# Substitutions in a minibinder against a DNA repair methyltransferase

The target is methylated-DNA-(protein)-cysteine S-methyltransferase from Candidatus Koribacter versatilis.

Target sequence: MRYATHVPKTDKNLFKEFLAQIRRIPRGKVATYGDVAYAAGYPGYARQVAWALHGGGGSVPWQRVVGSEGKILLTGEHGFEQRMRLQGEGVSFIGLRVDMKTHHFSFFGKKKPAKKKSAAKKR

Starting binder sequence: MSEREFEREFNRLFDMMFRAFREGNPDEVDRLYEKLKRLVERSKGNRRLRKKERKQFADMVSMMRYYIRRFERGEFPPEFFRVFEDLEDQ

Structure prediction before any mutation:
Amino acid sequence: MRYATHVPKTDKNLFKEFLAQIRRIPRGKVATYGDVAYAAGYPGYARQVAWALHGGGGSVPWQRVVGSEGKILLTGEHGFEQRMRLQGEGVSFIGLRVDMKTHHFSFFGKKKPAKKKSAAKKR
Amino acid sequence: MSEREFEREFNRLFDMMFRAFREGNPDEVDRLYEKLKRLVERSKGNRRLRKKERKQFADMVSMMRYYIRRFERGEFPPEFFRVFEDLEDQ
């Protein structure tokens, strides 16, 4: 079975890289599990990001990692806590989803501050 | 009511309730909780909302109810206040 949802026990560097990417998400912004995986160099590893958070997420802003389209995937008490933490950071919601238009953090967009669509840019 | 209209109204009421709760306004929290509860109850007949999503909205309101009861009894869930306090002490 190839859907390797288990956490490789020898892959400490993988989890450290996921957690390092999560630490880059600023207060008031969110990213998806897939975004984190892609930023870490492991596209398609969204489930492994979730495993990293489960095993060692207490030291990172785990609340800033959401599912596709801003869905909170945690249920019950943990999902309620995630929403309350995000609202305390000023994150707005549409229904049960984070307003991704306003709050989505792009790991790659921050690498081009000169391109802040500076309308005066390169004209 | 369309799915989008329902979601926007839920979010609007939830935001107001969150603020009322942070400000220590129990009458406003109670009023807004009742509005949220009623909104979710009306969604039960709304075929434009998927069954899984209706359950998630209901679960969120149920967590509010549990939390509100504790607040009314002078009991504050430690995890909940830890969320707000951690913003300052980081």

Every structure and binding outcome here comes from a computed prediction of the interface, not from measurement.

## Trial 1: E7Q, F57L and L87P

I'd call the combination of E7Q, F57L and L87P a loser for predicted binding. In the starting binder, Glu7 on helix 1 rests against target Gly95, Phe57 on helix 3 covers target Gly95 and Leu96, and the loop residue Leu87 grazes target Arg27 and Glu89. The variant cannot be placed reliably on the target. Altering two contacts with the same target loop may be the trouble, but no single substitution can be blamed. The starting design remains the incumbent.

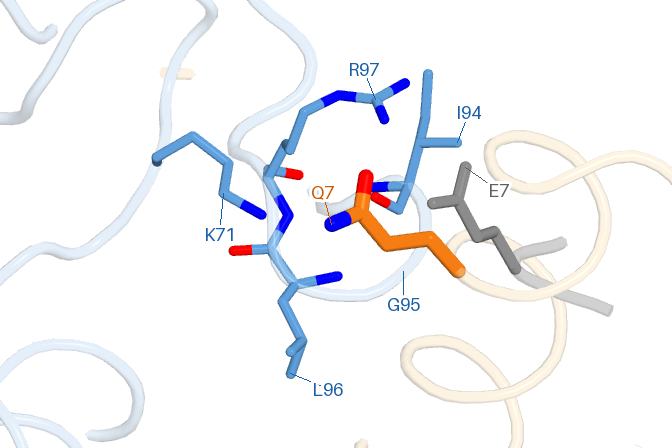
E7Q overlaid on the earlier pose near target Ile94, Gly95 and Leu96, with the old side chain gray, the new one orange and target residues blue. These views use one predicted model apiece and draw its polar contacts as dashes; the discussion ignores those that don't recur across predictions.

## Trial 2: R4S, N11W and F18A

With R4S, N11W and F18A installed, the design is predicted to be an inferior binder. All three sit on helix 1. Binder Arg4 has no stable target contact, Asn11 hydrogen-bonds to the backbone of target Phe93, and Phe18 lies against target Met84, Gln87 and Gly88. The variant's pose is uncertain. Tryptophan could crowd the backbone contact, while alanine gives up nonpolar surface, and this trial cannot separate the two.

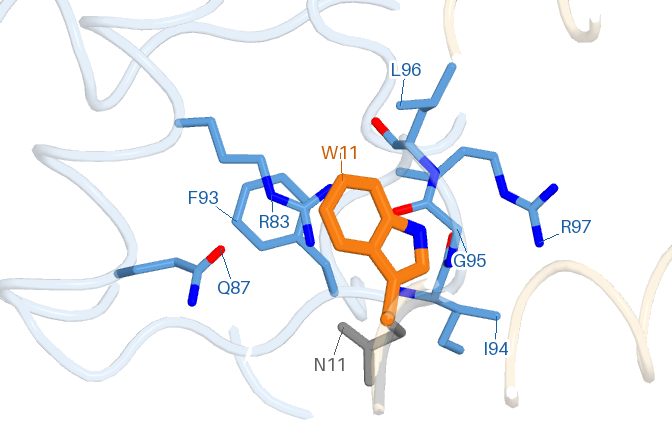
N11W overlaid on the earlier pose, near target Arg83, Gln87, Phe93 and Gly95.

## Trial 3: M60L

The computed verdict on M60L is a large gain. On binder helix 3, Met60 touches target Phe80 and Arg83, whereas Leu60 touches only Arg83. Elsewhere, binder Glu53 now meets target Leu96, binder Met64 reaches target Met84, and binder Tyr67 hydrogen-bonds to target Glu77. Binder Phe18 and Val83 lose their respective contacts with target Gly88 and Arg85.

Leucine is shorter and less flexible than methionine and suits a helix well, so it may let helix 3 settle more favorably along the target. Notice that the new contacts all appear away from the substituted residue. M60L is carried forward in the new incumbent.

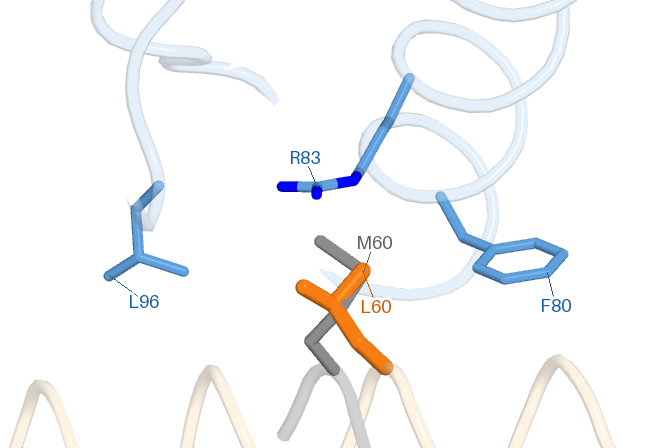
M60L with target Phe80, Arg83 and Leu96.

## Trial 4: Y67R

As far as predicted binding goes, Y67R is detrimental. Tyr67 on binder helix 3 lies against target Glu77 and Phe80 and hydrogen-bonds to the glutamate. Arg67 keeps only the Phe80 contact. Binder Met63 also loses target Gly76, and binder Phe80 loses target Glu81. An arginine near a glutamate suggests a salt bridge, but none appears in the model. The rigid tyrosine ring probably positions its polar group better.

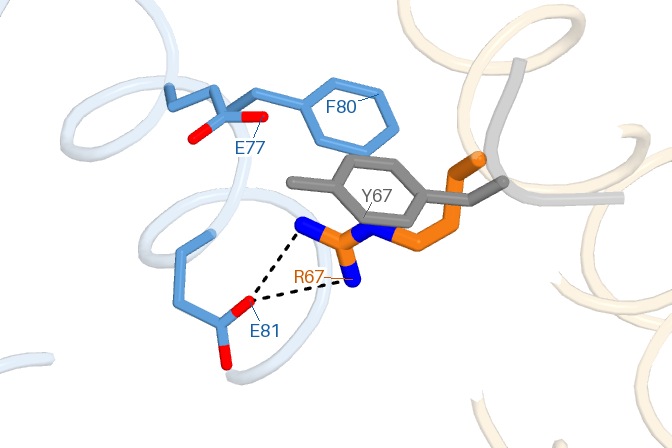
Y67R with target Glu77, Phe80 and Glu81.

## Trial 5: F57A

If we introduce F57A, we should expect much looser binding. The ring of binder Phe57 covers target Gly95 and Leu96, and cutting it back to a methyl group leaves no dependable pose. Glycine leaves its backbone accessible to a broad side chain, so the likely loss is a flat, nonpolar cover for this loop.

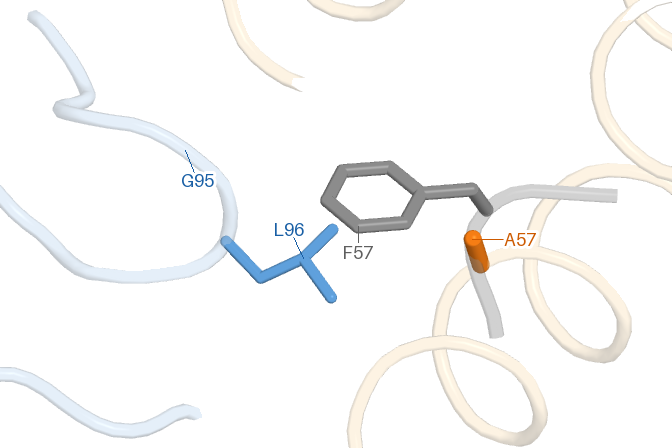
F57A beside target Gly95 and Leu96.

## Trial 6: D15F

I'd call D15F a heavy loser for modelled binding. Asp15 on binder helix 1 hydrogen-bonds to target Gln87, which a phenylalanine side chain cannot do. The variant has no trustworthy placement, so the explanation is an inference: a bulky ring deprives the glutamine of a polar partner and may also crowd it.

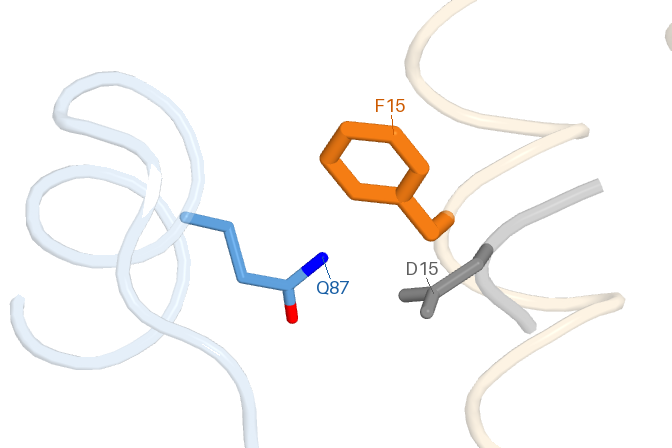
D15F beside target Gln87.

## Trial 7: N11F

With N11F installed, the binder is predicted to be far inferior. In the incumbent, binder Asn11 hydrogen-bonds to target Arg83 and to the backbone of target Phe93, and also rests against that residue. The variant's position on the target is unresolved. Phenylalanine removes the hydrogen-bonding amide and adds bulk, and either could matter this close to the target backbone.

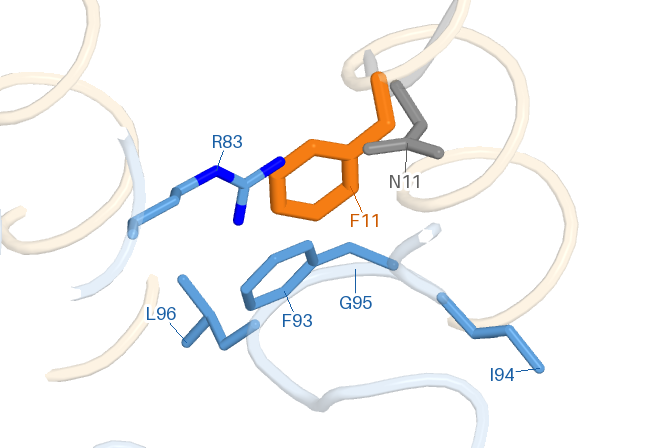
N11F overlaid on the earlier pose, near target Arg83, Phe93 and Gly95.

## Trial 8: F84L

For F84L, the predicted verdict is a loss. Phe84 on binder helix 4 contacts target Met84 and Gly88, whereas Leu84 only brushes target Arg85. Binder Val83 regains its contact with that arginine, apparently without making up the difference. Leucine preserves the nonpolar character but seems to lack the reach of the ring.

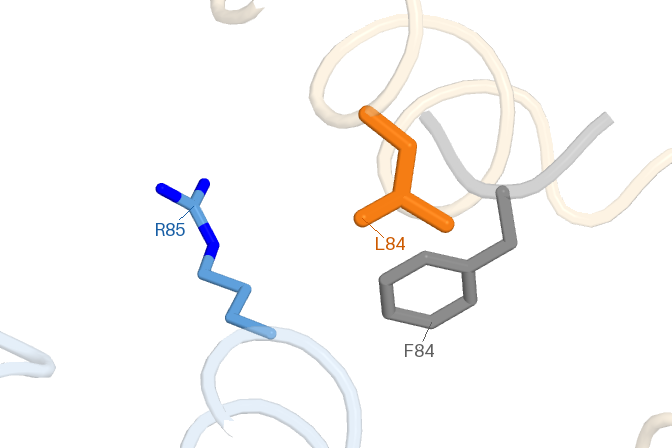
F84L near target Arg85, with the old binder overlaid on the new pose.

## Trial 9: N11H

As far as binding the target goes, N11H is predicted to be strongly detrimental. No reliable pose shows whether anything replaces the bonds from binder Asn11 to target Arg83 and Phe93. Histidine can both donate and accept hydrogen bonds, so the result suggests that polarity alone is insufficient here and that size or geometry also matters.

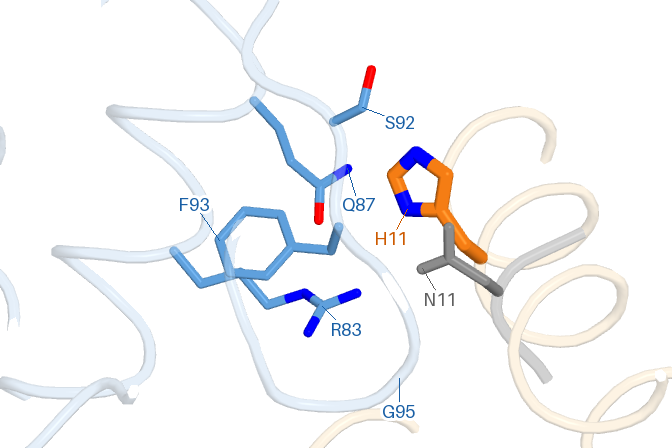
N11H with target Arg83, Gln87, Ser92, Phe93 and Gly95.

## Trial 10: M63I

If we introduce M63I, the prediction is much looser binding. Met63 on binder helix 3 lies across target Gly76, Glu77 and Phe80, where a loop runs into a helix. The isoleucine variant finds no convincing pose. Isoleucine is similarly nonpolar but branches at its beta carbon, next to the backbone, and may be unable to follow this surface as a flexible chain does.

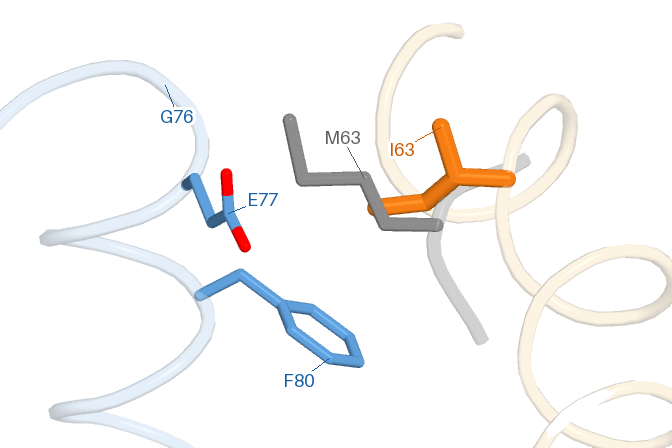
M63I overlaid on the earlier pose, beside target Gly76, Glu77 and Phe80.

## Trial 11: N11Y

I'd call N11Y a loser for predicted binding, by a wide margin. The binder again lacks a dependable placement once Asn11, the partner of target Arg83 and Phe93, gives way to a ring. Tyrosine has a hydroxyl, but probably holds it too far out to reproduce the short amide's hydrogen bonds.

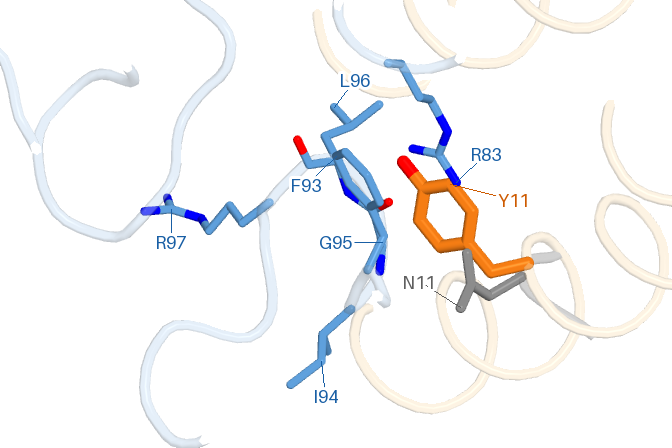
N11Y overlaid on the earlier pose, near target Arg83 and the stretch from Phe93 to Arg97.

## Trial 12: L60I, M64P and F81L

With L60I, M64P and F81L installed, we expect a far inferior binder. In the incumbent, binder Leu60 meets target Arg83, binder Met64 meets target Phe80 and Met84, and Phe81 on binder helix 4 makes no consistent contact. The variant's pose is uncertain. Proline within helix 3 is a natural suspect because it cannot donate a backbone hydrogen bond, although the other substitutions may contribute.

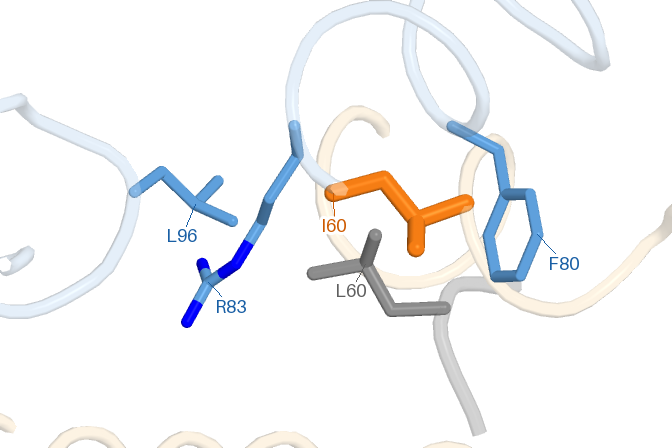
L60I with target Phe80, Arg83 and Leu96.

## Trial 13: E7T

The computed verdict on E7T is a large loss. Binder Glu7 rests on target Gly95, and the threonine variant cannot be positioned with confidence. Threonine is shorter and less favorable in a helix, which might matter, but that modest contact does not by itself explain so large an effect.

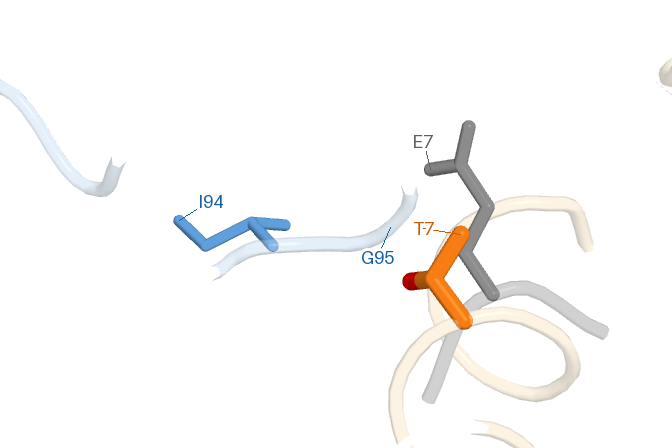
E7T beside target Ile94 and Gly95.

## Trial 14: N11T

As far as predicted binding goes, N11T is beneficial. Binder Thr11 gives up the asparagine's contacts with target Arg83 and Phe93 and instead hydrogen-bonds to the backbone of target Gly95. Binder Phe84 also loses touch with target Met84.

Together with the ring substitutions, this suggests that position 11 needs a compact polar side chain that can engage the loop backbone, while the exact partner can vary. N11T joins M60L in the incumbent.

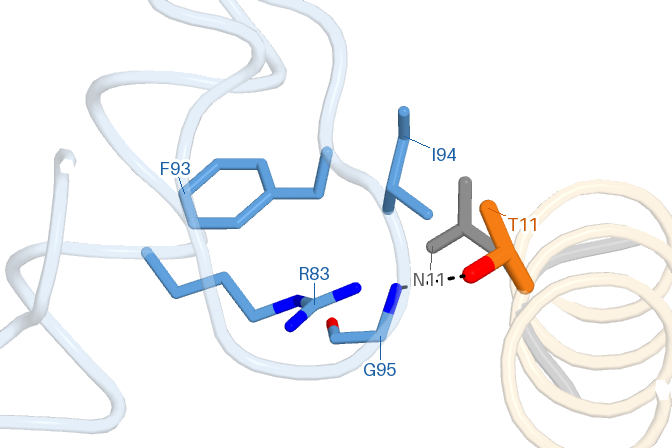
N11T with target Arg83, Phe93, Ile94 and Gly95.

## Trial 15: T11M, F80K and R82Y

If we introduce T11M, F80K and R82Y, modelled binding becomes much looser. Methionine removes the hydroxyl of binder Thr11, the residue bonded to target Gly95. On helix 4, lysine puts a charge where binder Phe80 lies against target Phe80 and Glu81, while binder Arg82 has no regular contact to lose. No reliable pose emerges. Either of the first two changes is a plausible cause, but neither is isolated.

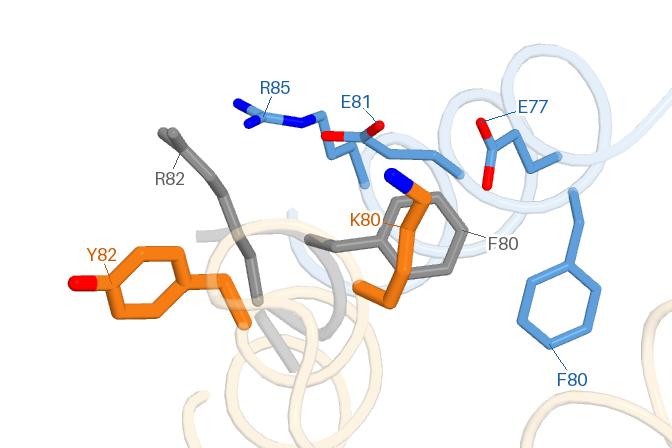
F80K and R82Y with target Glu77, Phe80, Glu81 and Arg85.

## Trial 16: F18L, F57Y and L87G

I'd call the set of F18L, F57Y and L87G a winner for predicted binding. Binder Leu18 touches target Met84 just as Phe18 does in the incumbent, and binder Tyr57 keeps a ring over target Gly95 and Leu96. Binder position 87 has no lasting contact before or after. These unchanged partners do not explain the gain, and no one substitution can take the credit. All three are carried into the incumbent.

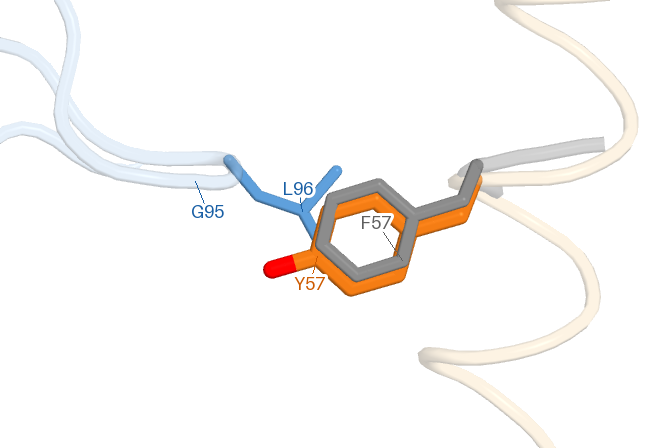
F57Y beside target Gly95 and Leu96.

## Trial 17: F71Q

With F71Q installed, the design is predicted to be a roughly equivalent binder. Position 71 on binder helix 3 makes no persistent target contact as either phenylalanine or glutamine, which probably explains why such a change in chemistry matters so little. The incumbent keeps Phe71.

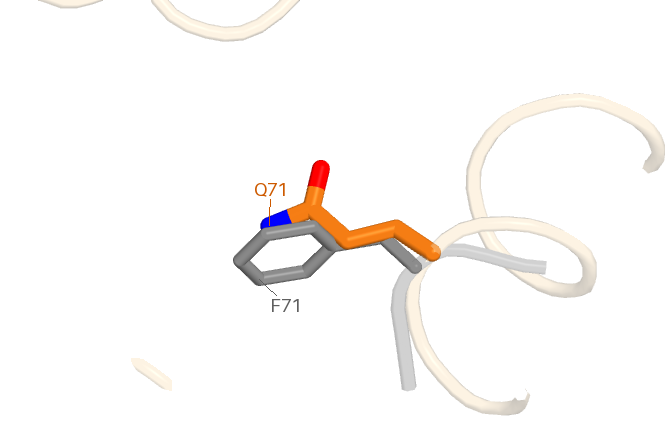
F71Q, with no target residue close enough to be drawn.

## Trial 18: Y67I

For Y67I, the modelled verdict is a loss. Binder Ile67 still touches target Phe80 but gives up both the packing and the hydrogen bond with target Glu77. A salt bridge between binder Glu79 and target Arg85 also disappears, while binder Phe84 gains a contact with target Gln87. As with Y67R, reaching target Phe80 alone seems insufficient.

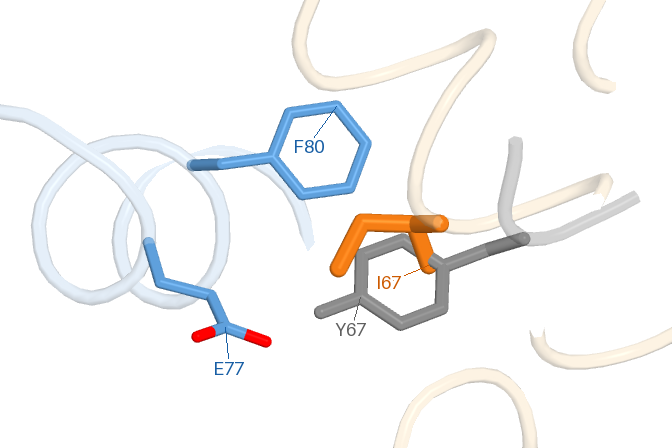
Y67I with target Glu77 and Phe80.

## Trial 19: M63Q, D86A and D89G

As far as predicted binding goes, M63Q, D86A and D89G together are about neutral. Binder Gln63 keeps the contact with target Phe80 but loses target Gly76, and binder Phe84 picks up target Gln87. Binder loop positions 86 and 89 have no stable contacts in either design. The contrast with M63I suggests that a flexible chain without beta branching matters more than strict hydrophobicity, although the loop substitutions could mask a cost. None of the three is kept.

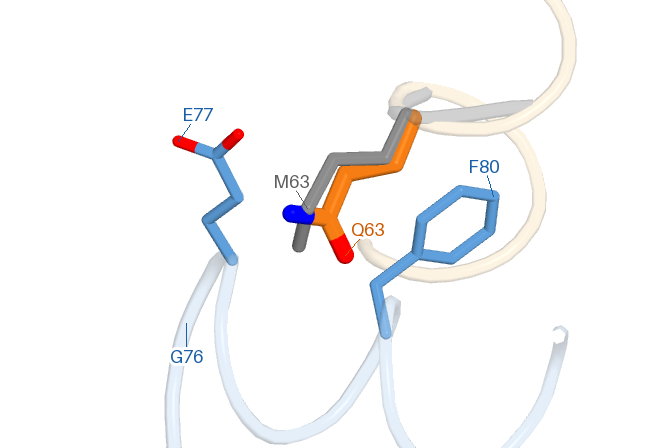
M63Q with target Gly76, Glu77 and Phe80.

## The design with N11T, F18L, F57Y, M60L and L87G

The overall best design is the incumbent from trial 16. It is predicted to bind far better than the starting design, and its interface is modelled with confidence.

Final binder sequence: MSEREFEREFTRLFDMMLRAFREGNPDEVDRLYEKLKRLVERSKGNRRLRKKERKQYADLVSMMRYYIRRFERGEFPPEFFRVFEDGEDQ

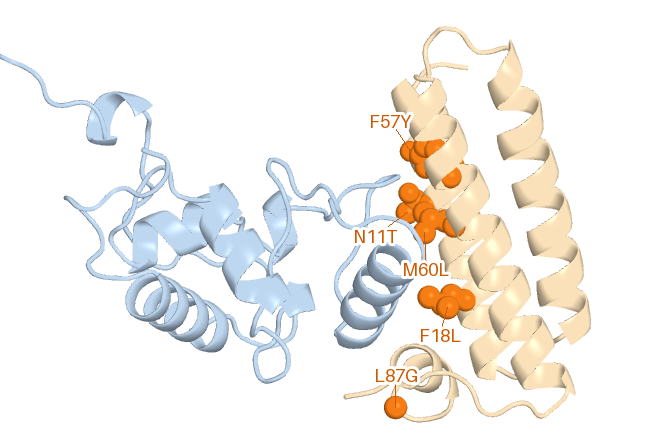
The whole final complex, with the target pale blue, the binder pale orange and the side chains that differ from the start as orange spheres.

## What this target wants from a binder

At the target loop around Gly95 and Leu96, the predictions favor a small hydrogen-bonding residue at binder position 11, preferably threonine, and an aromatic ring at 57. Glutamate is worth keeping at position 7, and binder Glu53 and Gln56 add contacts with target Leu96.

Along the target helix, they favor largely nonpolar packing around Phe80, Arg83 and Met84. Binder Leu60 gives the largest predicted gain, with binder Phe14, Leu18, Met63, Met64 and Phe80 completing the patch. Phenylalanine is preferred to leucine at binder position 84, although it is not a regular contact in the final model. Polar partners border this patch: binder Tyr67 pairs with target Glu77, binder Asp15 with target Gln87, and binder Glu79 with target Arg85, though that last pair is never tested directly.

The predictions argue against rings at binder position 11, threonine at 7, phenylalanine at 15, alanine at 57, isoleucine at 63, and replacements for Tyr67 that abandon target Glu77. Proline at binder position 64 and lysine at 80 are also suspect, but the evidence against them comes only from combined substitutions.